Designing a minibinder for a cupin domain

How does a helix grip a surface that is part oily side chains and part bare backbone? Nonpolar groups favor burial, while backbone amides and carbonyls need hydrogen-bond partners if water is displaced. Our target, a cupin type-2 domain-containing protein from Pseudomonadota, presents both.

Target: MSDCKNHENTCNAKKGTHFTAYESGSRKDWPAHTVELPGLGEIPGKHFLKAMLGFTGCEISINSMASGAGMPIYHQHQQNEEIYIFIQGKGQLQVDGEVIVVQEGTIVRIAPNGERTWRNNSNEPLLYIIVQVRENSLNQYGLGDAKVPDKAVVWPS

Starting binder, 86 residues: SEELEYVKEKLREALEELKRAYREFQEAKRELQDFIENGGPKSDPERFRYLKRRLERARREYQRASTEFYRYLFLAIILIEREENQ

Predicted starting complex, target first:
Amino acid sequence: MSDCKNHENTCNAKKGTHFTAYESGSRKDWPAHTVELPGLGEIPGKHFLKAMLGFTGCEISINSMASGAGMPIYHQHQQNEEIYIFIQGKGQLQVDGEVIVVQEGTIVRIAPNGERTWRNNSNEPLLYIIVQVRENSLNQYGLGDAKVPDKAVVWPS
Amino acid sequence: SEELEYVKEKLREALEELKRAYREFQEAKRELQDFIENGGPKSDPERFRYLKRRLERARREYQRASTEFYRYLFLAIILIEREENQ
């Protein structure tokens, strides 16, 4: 019997030599995802993926914000850029005082020192992914980093 | 640190208040919906007005509680990560 409750958040991950795959569930499950905070336990609404999946180049979080709520703090990152990917719902993102209406499919890159906040000014939950990565860390991109093995694709049945 | 412990306590308090506000908001929503579905607005327009005001107040309180929860969640994460990097 697998004991999923006594180690470092790897219970829902399938692992191979070169991958880790994680099932985050359906969109209705996202508000219940948690972050573990020392001394506080599991706190809902935010779920970090880096440690669980073994990321080495970025952090990714799964996020939800209740209808009518907002982040009451401006903040900025000094060295990292962030990409906000909105999956469901509607809201507003503000960067350096400029308001961007966000909705399902909106993607916003925020450079270091971009002062941001956001809110859910709708009647539905706002669901989004935030990717945080060191600015200027991608040196080989597109197909330049790719290698194509000489073999046919096979899909086992 | 004293700042981290303060923020942790505030987050705990904000989460409990958020839970309370959510329950009241959902209850007010359910009661208004049931009232409308049973023909209430025509038969008792004064109660209809009361139920709408109650729902709106519960909505505002839930929004306020949610915002305070996000404030302290964000601050707690920042402070915890800073201490882990020292």
């Amino acid at each position: 019997m697998s004991d999923c409750k006594n180690h470092e958040n790897t219970c829902n991950a399938k692992k191979g030599t070169h991958f880790t795959a994680y099932e985050s569930g359906s969109r209705k499950d996202w508000p219940a995802h948690t972050v573990e905070l020392p001394g506080l336990g599991e706190i809902p609404g935010k779920h970090f993926l880096k440690a669980m999946l073994g990321f080495t180049g970025c952090e990714i979080s799964i996020n939800s914000m209740a209808s009518g709520a907002g982040m009451p703090i401006y903040h900025q990152h000094q060295q990292n850029e962030e990409i906000y990917i909105f999956i469901q719902g509607k809201g507003q993102l503000q960067v350096d005082g400029e308001v961007i209406v966000v909705q399902e499919g909106t993607i916003v890159r925020i450079a270091p020192n971009g002062e941001r906040t956001w809110r859910n000014n709708s009647n539905e939950p706002l669901l989004y992914i935030i990717v945080q990565v060191r600015e200027n860390s991608l040196n080989q991109y597109g197909l330049g980093d790719a290698k194509v093995p000489d073999k046919a694709v096979v899909w086992p049945s | 640190s004293e700042e981290l412990e303060y923020v942790k306590e505030k987050l705990r308090e904000a989460l409990e208040e958020l839970k309370r506000a959510y329950r009241e908001f959902q209850e007010a929503k359910r009661e208004l919906q049931d009232f409308i579905e049973n023909g209430g607005p025509k038969s008792d327009p004064e109660r209809f007005r009361y139920l709408k005001r109650r729902l709106e107040r519960a909505r505002r309180e839930y929004q306020r509680a949610s915002t305070e929860f996000y404030r302290y969640l964000f601050l707690a994460i920042i402070l915890i990560e800073r201490e882990e990097n020292q």

Every structure and effect on binding here comes from computation, not experiment. Each step mutates the best design so far and is compared with it.

1. Q: Would Y22E/Q63G tighten or loosen the grip? A: Tighten it, by prediction, so both mutations stay. Position 22, in helix 1, makes no steady target contact either way. In helix 2, Q63 rests on target G68, whereas glycine only grazes that loop. Losing the side chain may let the helix settle closer, and binder R59 now reaches target N123, but neither mutation is tested alone.

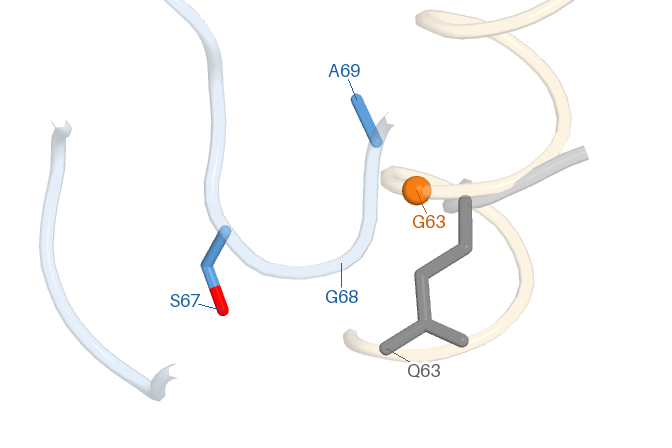
Q63G beside target S67, G68 and A69, with old side chains gray, new ones orange and the target blue. Throughout, dashed lines are the polar contacts of just the one model drawn; the text goes by what most predictions agree on, which may be fewer bonds.

2. Q: Does Y70V/F74L weaken or strengthen binding? A: Weakens, the model says. Y70 hydrogen-bonds to the backbone of target S64 and lies against M65 and A69; valine touches just target M71. Leucine keeps F74's contacts with target M71 and H75 but loses I73. Either loss could matter.

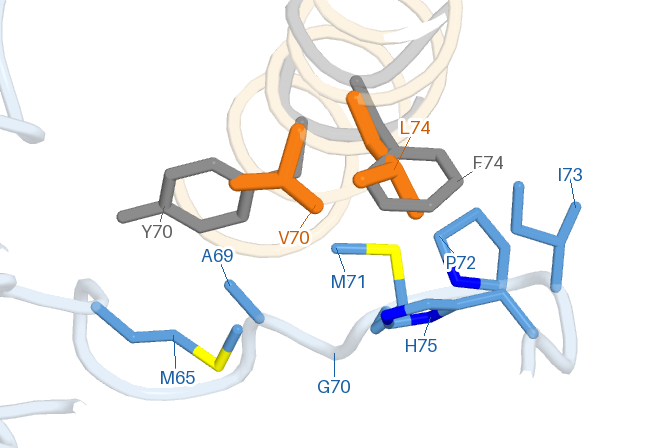
Y70V/F74L near target M65, A69, M71, I73 and H75.

3. Q: Give me a call on F74T/A76Y: keep, cut or indifferent? A: Cut; predicted binding worsens sharply. No reliable complex emerges, so we can only infer: threonine removes a ring covering target M71, I73 and H75, and tyrosine may crowd target L37, which A76 just brushes.

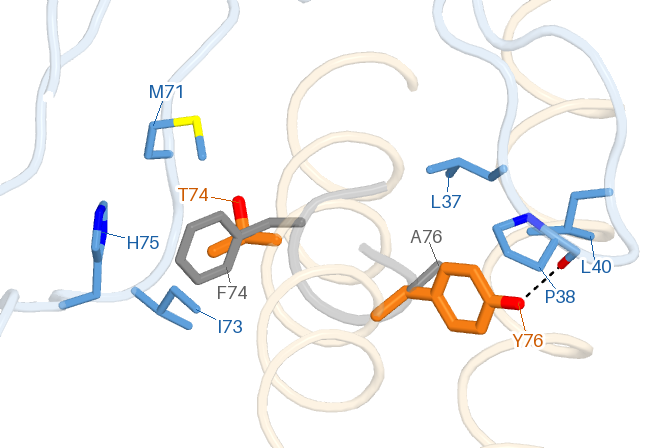
F74T/A76Y near target L37, M71, I73 and H75.

4. Q: Does G63L/A76I sacrifice binding strength? A: Yes, heavily, by prediction, and the binder's placement becomes uncertain. Both mutations enlarge tiny residues, one facing target G68 and the other target L37. Perhaps there is too little room for them.

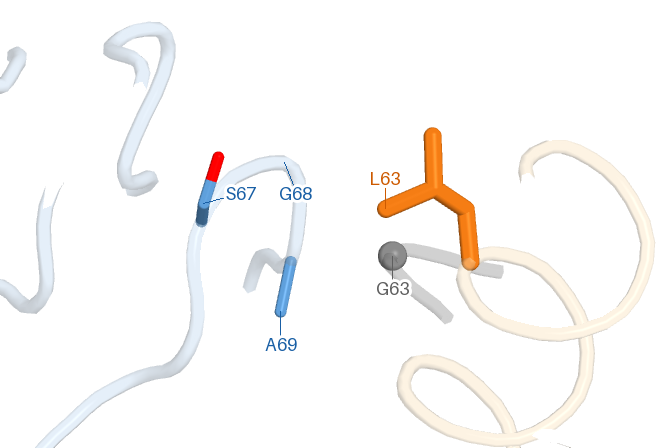
G63L beside target S67, G68 and A69.

5. Q: Would R12Q/I77V tighten or loosen the grip? A: Loosen it, as modelled. In helix 1, glutamine still meets target L40 but loses R12's hydrogen bond to the target's G39 backbone. In helix 2, valine still meets target F48, though with one carbon fewer to bury.

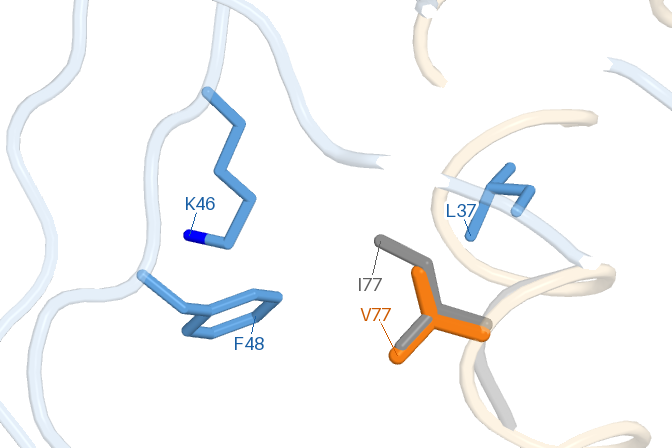
I77V near target L37, K46 and F48.

6. Q: Does Y70N/R71Y weaken or strengthen binding? A: Strengthens, by prediction, and we carry both forward. N70 gives up tyrosine's contacts, instead hydrogen-bonding to the backbone of target G70 and resting on M71. Y71 extends arginine's contact with target P72 to I73, which binder L75 releases. An amide plausibly suits exposed backbone, and a ring the nonpolar patch beside it.

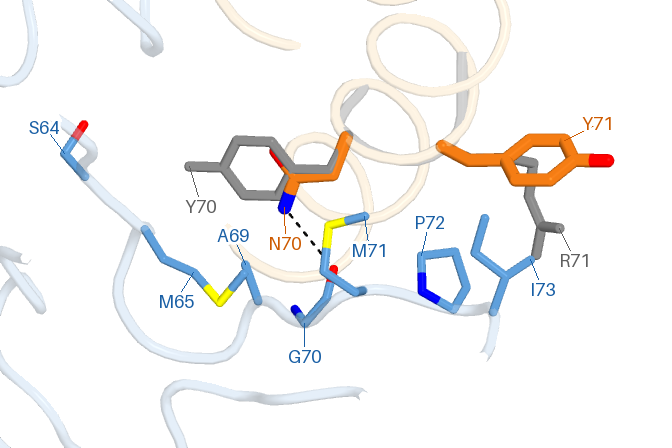
Y70N/R71Y near target G70, M71, P72 and I73.

7. Q: Keep, cut or indifferent on T67I/N70S? A: Cut; predicted binding worsens. T67 and N70 both hydrogen-bond to the target's G70 backbone, and both bonds vanish. Isoleucine lies against target A69, G70 and P72, while serine hardly reaches the loop. Extra nonpolar contact apparently cannot compensate.

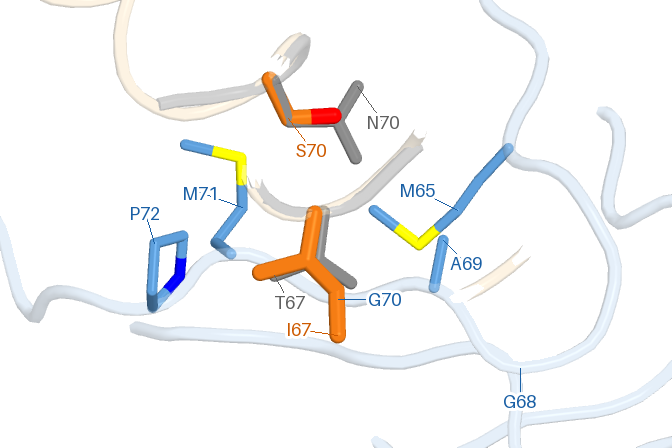
T67I/N70S near target A69, G70, M71 and P72.

8. Q: Does R59F/L73F/I80L sacrifice binding strength? A: No, predicted strength is about preserved, and the best design so far stands. F73 nestles against target V35, L37, I43 and K46, which leucine only skims. F59 trades target N123 for S67, and L80 keeps isoleucine's contacts with target L37 and P38. A gain and a loss may be cancelling.

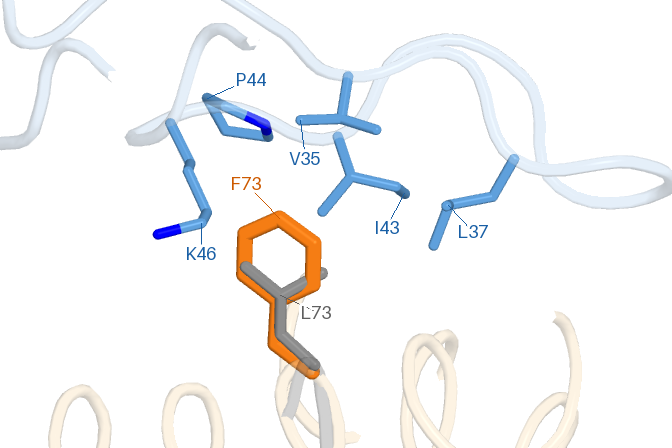
L73F among target V35, L37, I43, P44 and K46.

9. Q: Would R59V/F74W tighten or loosen the grip? A: Loosen it, the model says. Valine loses target N123 and finds no steady replacement. Tryptophan touches the same target M71, I73 and H75 as phenylalanine, so its larger ring gains no new partner. We cannot separate the two effects.

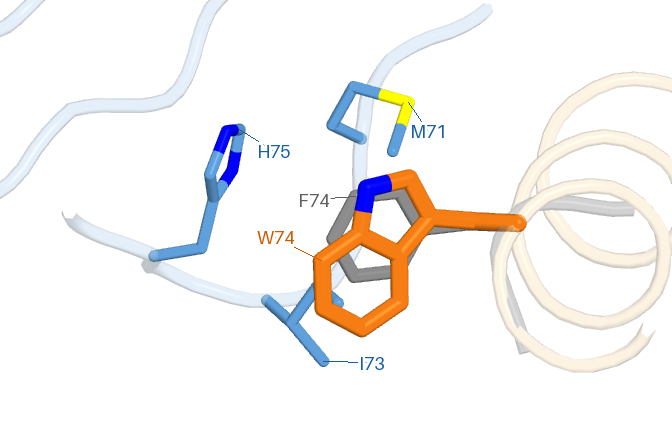
F74W against target M71, I73 and H75.

10. Q: Does R59I/T67A/L73V weaken or strengthen binding? A: Weakens it greatly, by prediction, leaving no trustworthy pose. Alanine cannot offer T67's hydroxyl to target G70, isoleucine replaces the arginine that reaches target N123, and valine shortens a residue already barely reaching the target's strands. Any could contribute.

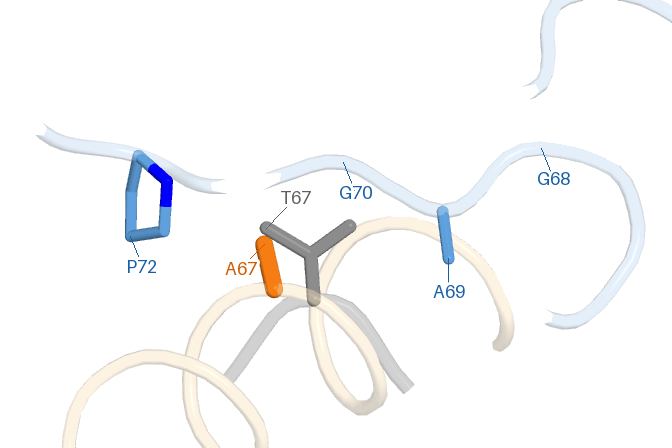
T67A near target G68, A69, G70 and P72.

11. Q: Keep, cut or indifferent on K8A/F74D? A: Cut; predicted binding falls steeply. In helix 1, A8 still touches target L40 but loses lysine's hydrogen bond to the target's P38 backbone. D74 retains only target M71, and a carboxylate is probably costly on this largely nonpolar patch.

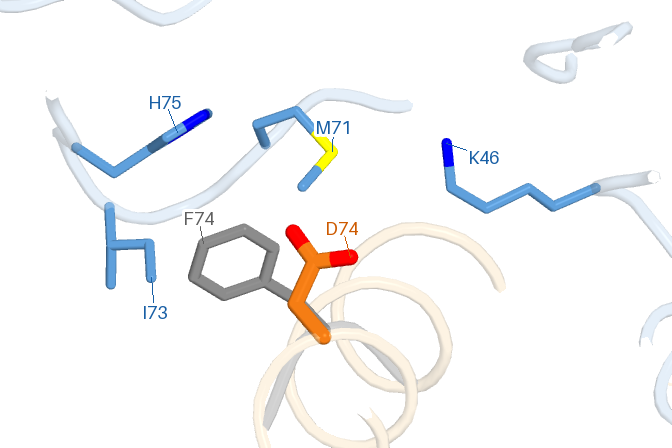
F74D near target K46, M71, I73 and H75.

12. Q: Does R12V/F69N sacrifice binding strength? A: No, predicted strength roughly holds, though neither mutation is adopted. V12 loses the bond to target G39 and scarcely meets L40. N69 only brushes target I43, where phenylalanine covers I43 and P44. Binder L73 gains target V35. The lost contacts seem dispensable, casting suspicion on I77V in step 5.

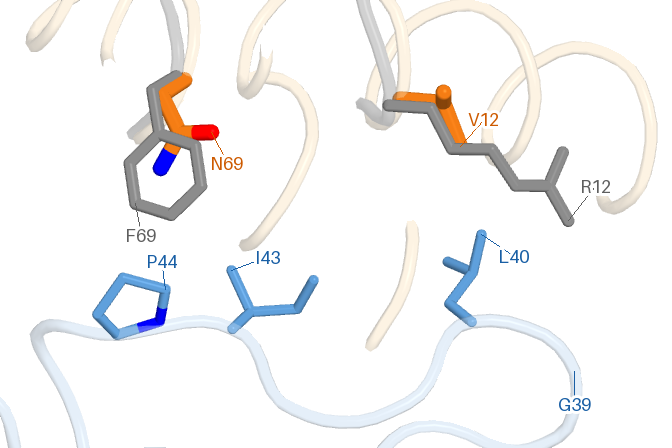
R12V/F69N near target G39, L40, I43 and P44.

13. Q: Would G63H/L73W/F74N tighten or loosen the grip? A: Loosen it drastically, as modelled, with no dependable placement. Histidine may crowd the loop at target G68, tryptophan may overfill the space by target V35 and I43, and asparagine removes the ring lying on target M71, I73 and H75.

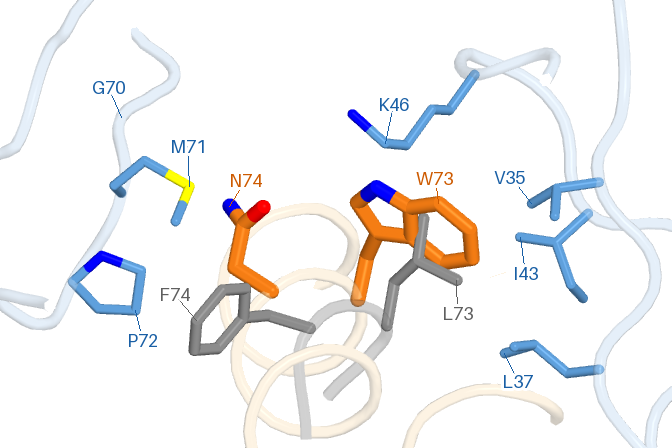
L73W/F74N near target V35, L37, I43, K46 and M71.

14. Q: Does L18A/L73F/I77L weaken or strengthen binding? A: Strengthens, by prediction, and all three stay. F73 again engages target V35, L37, I43 and K46, while L77 adds target K46 to isoleucine's contact with F48. Position 18, in helix 1, has no steady target contact before or after. Fuller coverage of the strands is a likely explanation, but step 8 warns against crediting F73 alone.

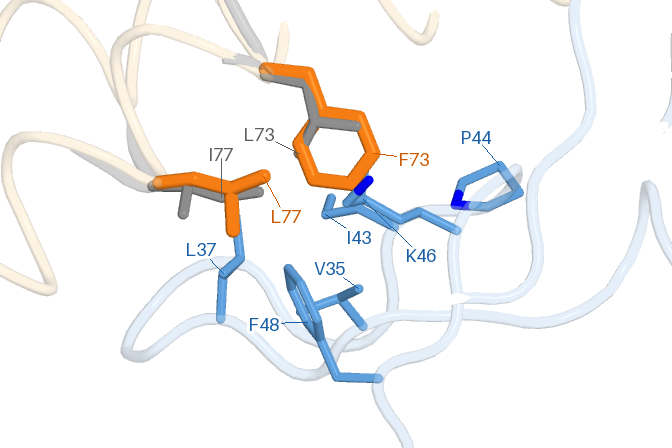
L73F/I77L against target V35, L37, I43, K46 and F48.

15. Q: Keep, cut or indifferent on S66T/Y71V/F73I? A: Cut; predicted binding worsens greatly. T66 presses more closely on target A66 and A69, and V71 still meets target P72 and I73. But isoleucine keeps only target I43 of F73's four partners. Binder L77 picks up target L37, yet that seems not to offset losing two broad rings.

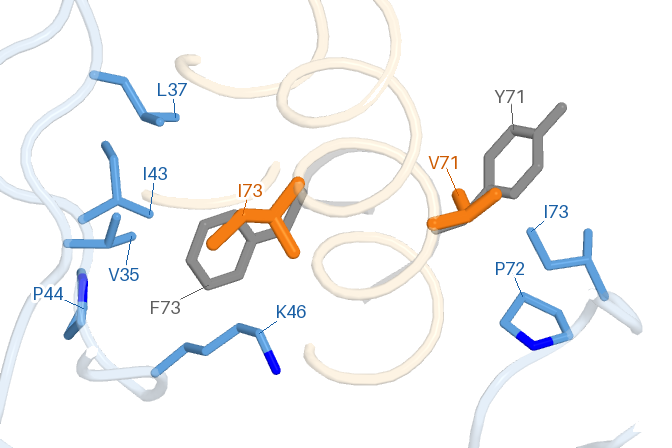
F73I/Y71V near target V35, L37, I43, K46, P72 and I73.

The best design overall comes from step 14 and carries L18A/Y22E/Q63G/Y70N/R71Y/L73F/I77L. It is predicted to bind far better than the start, with a confidently modelled interface.

Final binder: SEELEYVKEKLREALEEAKRAEREFQEAKRELQDFIENGGPKSDPERFRYLKRRLERARREYGRASTEFNYYFFLALILIEREENQ

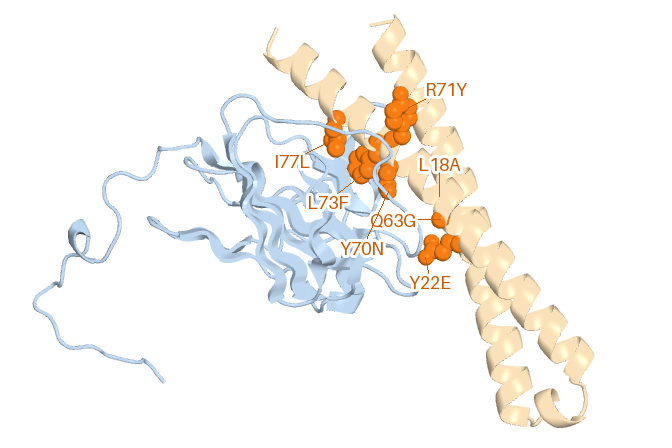
The final complex, with the target pale blue, the binder pale orange and side chains that differ from the start as orange spheres.

So what does this target want? The predictions favor a helix 2 that matches both kinds of surface. Along the target's loop, they favor glycine at binder position 63, T67 and N70 bonding to target G70, and Y71 over target P72 and I73. Against the strands, they favor F73 and L77, covering target V35, L37, I43, K46 and F48. Every design replacing F74 fares worse, so its ring is worth preserving. Binder K8 and R59 add backbone hydrogen bonds at the edges, while R12 and F69 appear more tolerant.

The predictions disfavor bulky side chains at binder positions 63 and 76, removing the hydrogen-bonding groups at 67 and 70, valine or isoleucine at 73, and small or polar residues at 74. Since mutations always come in groups here, each preference remains an inference.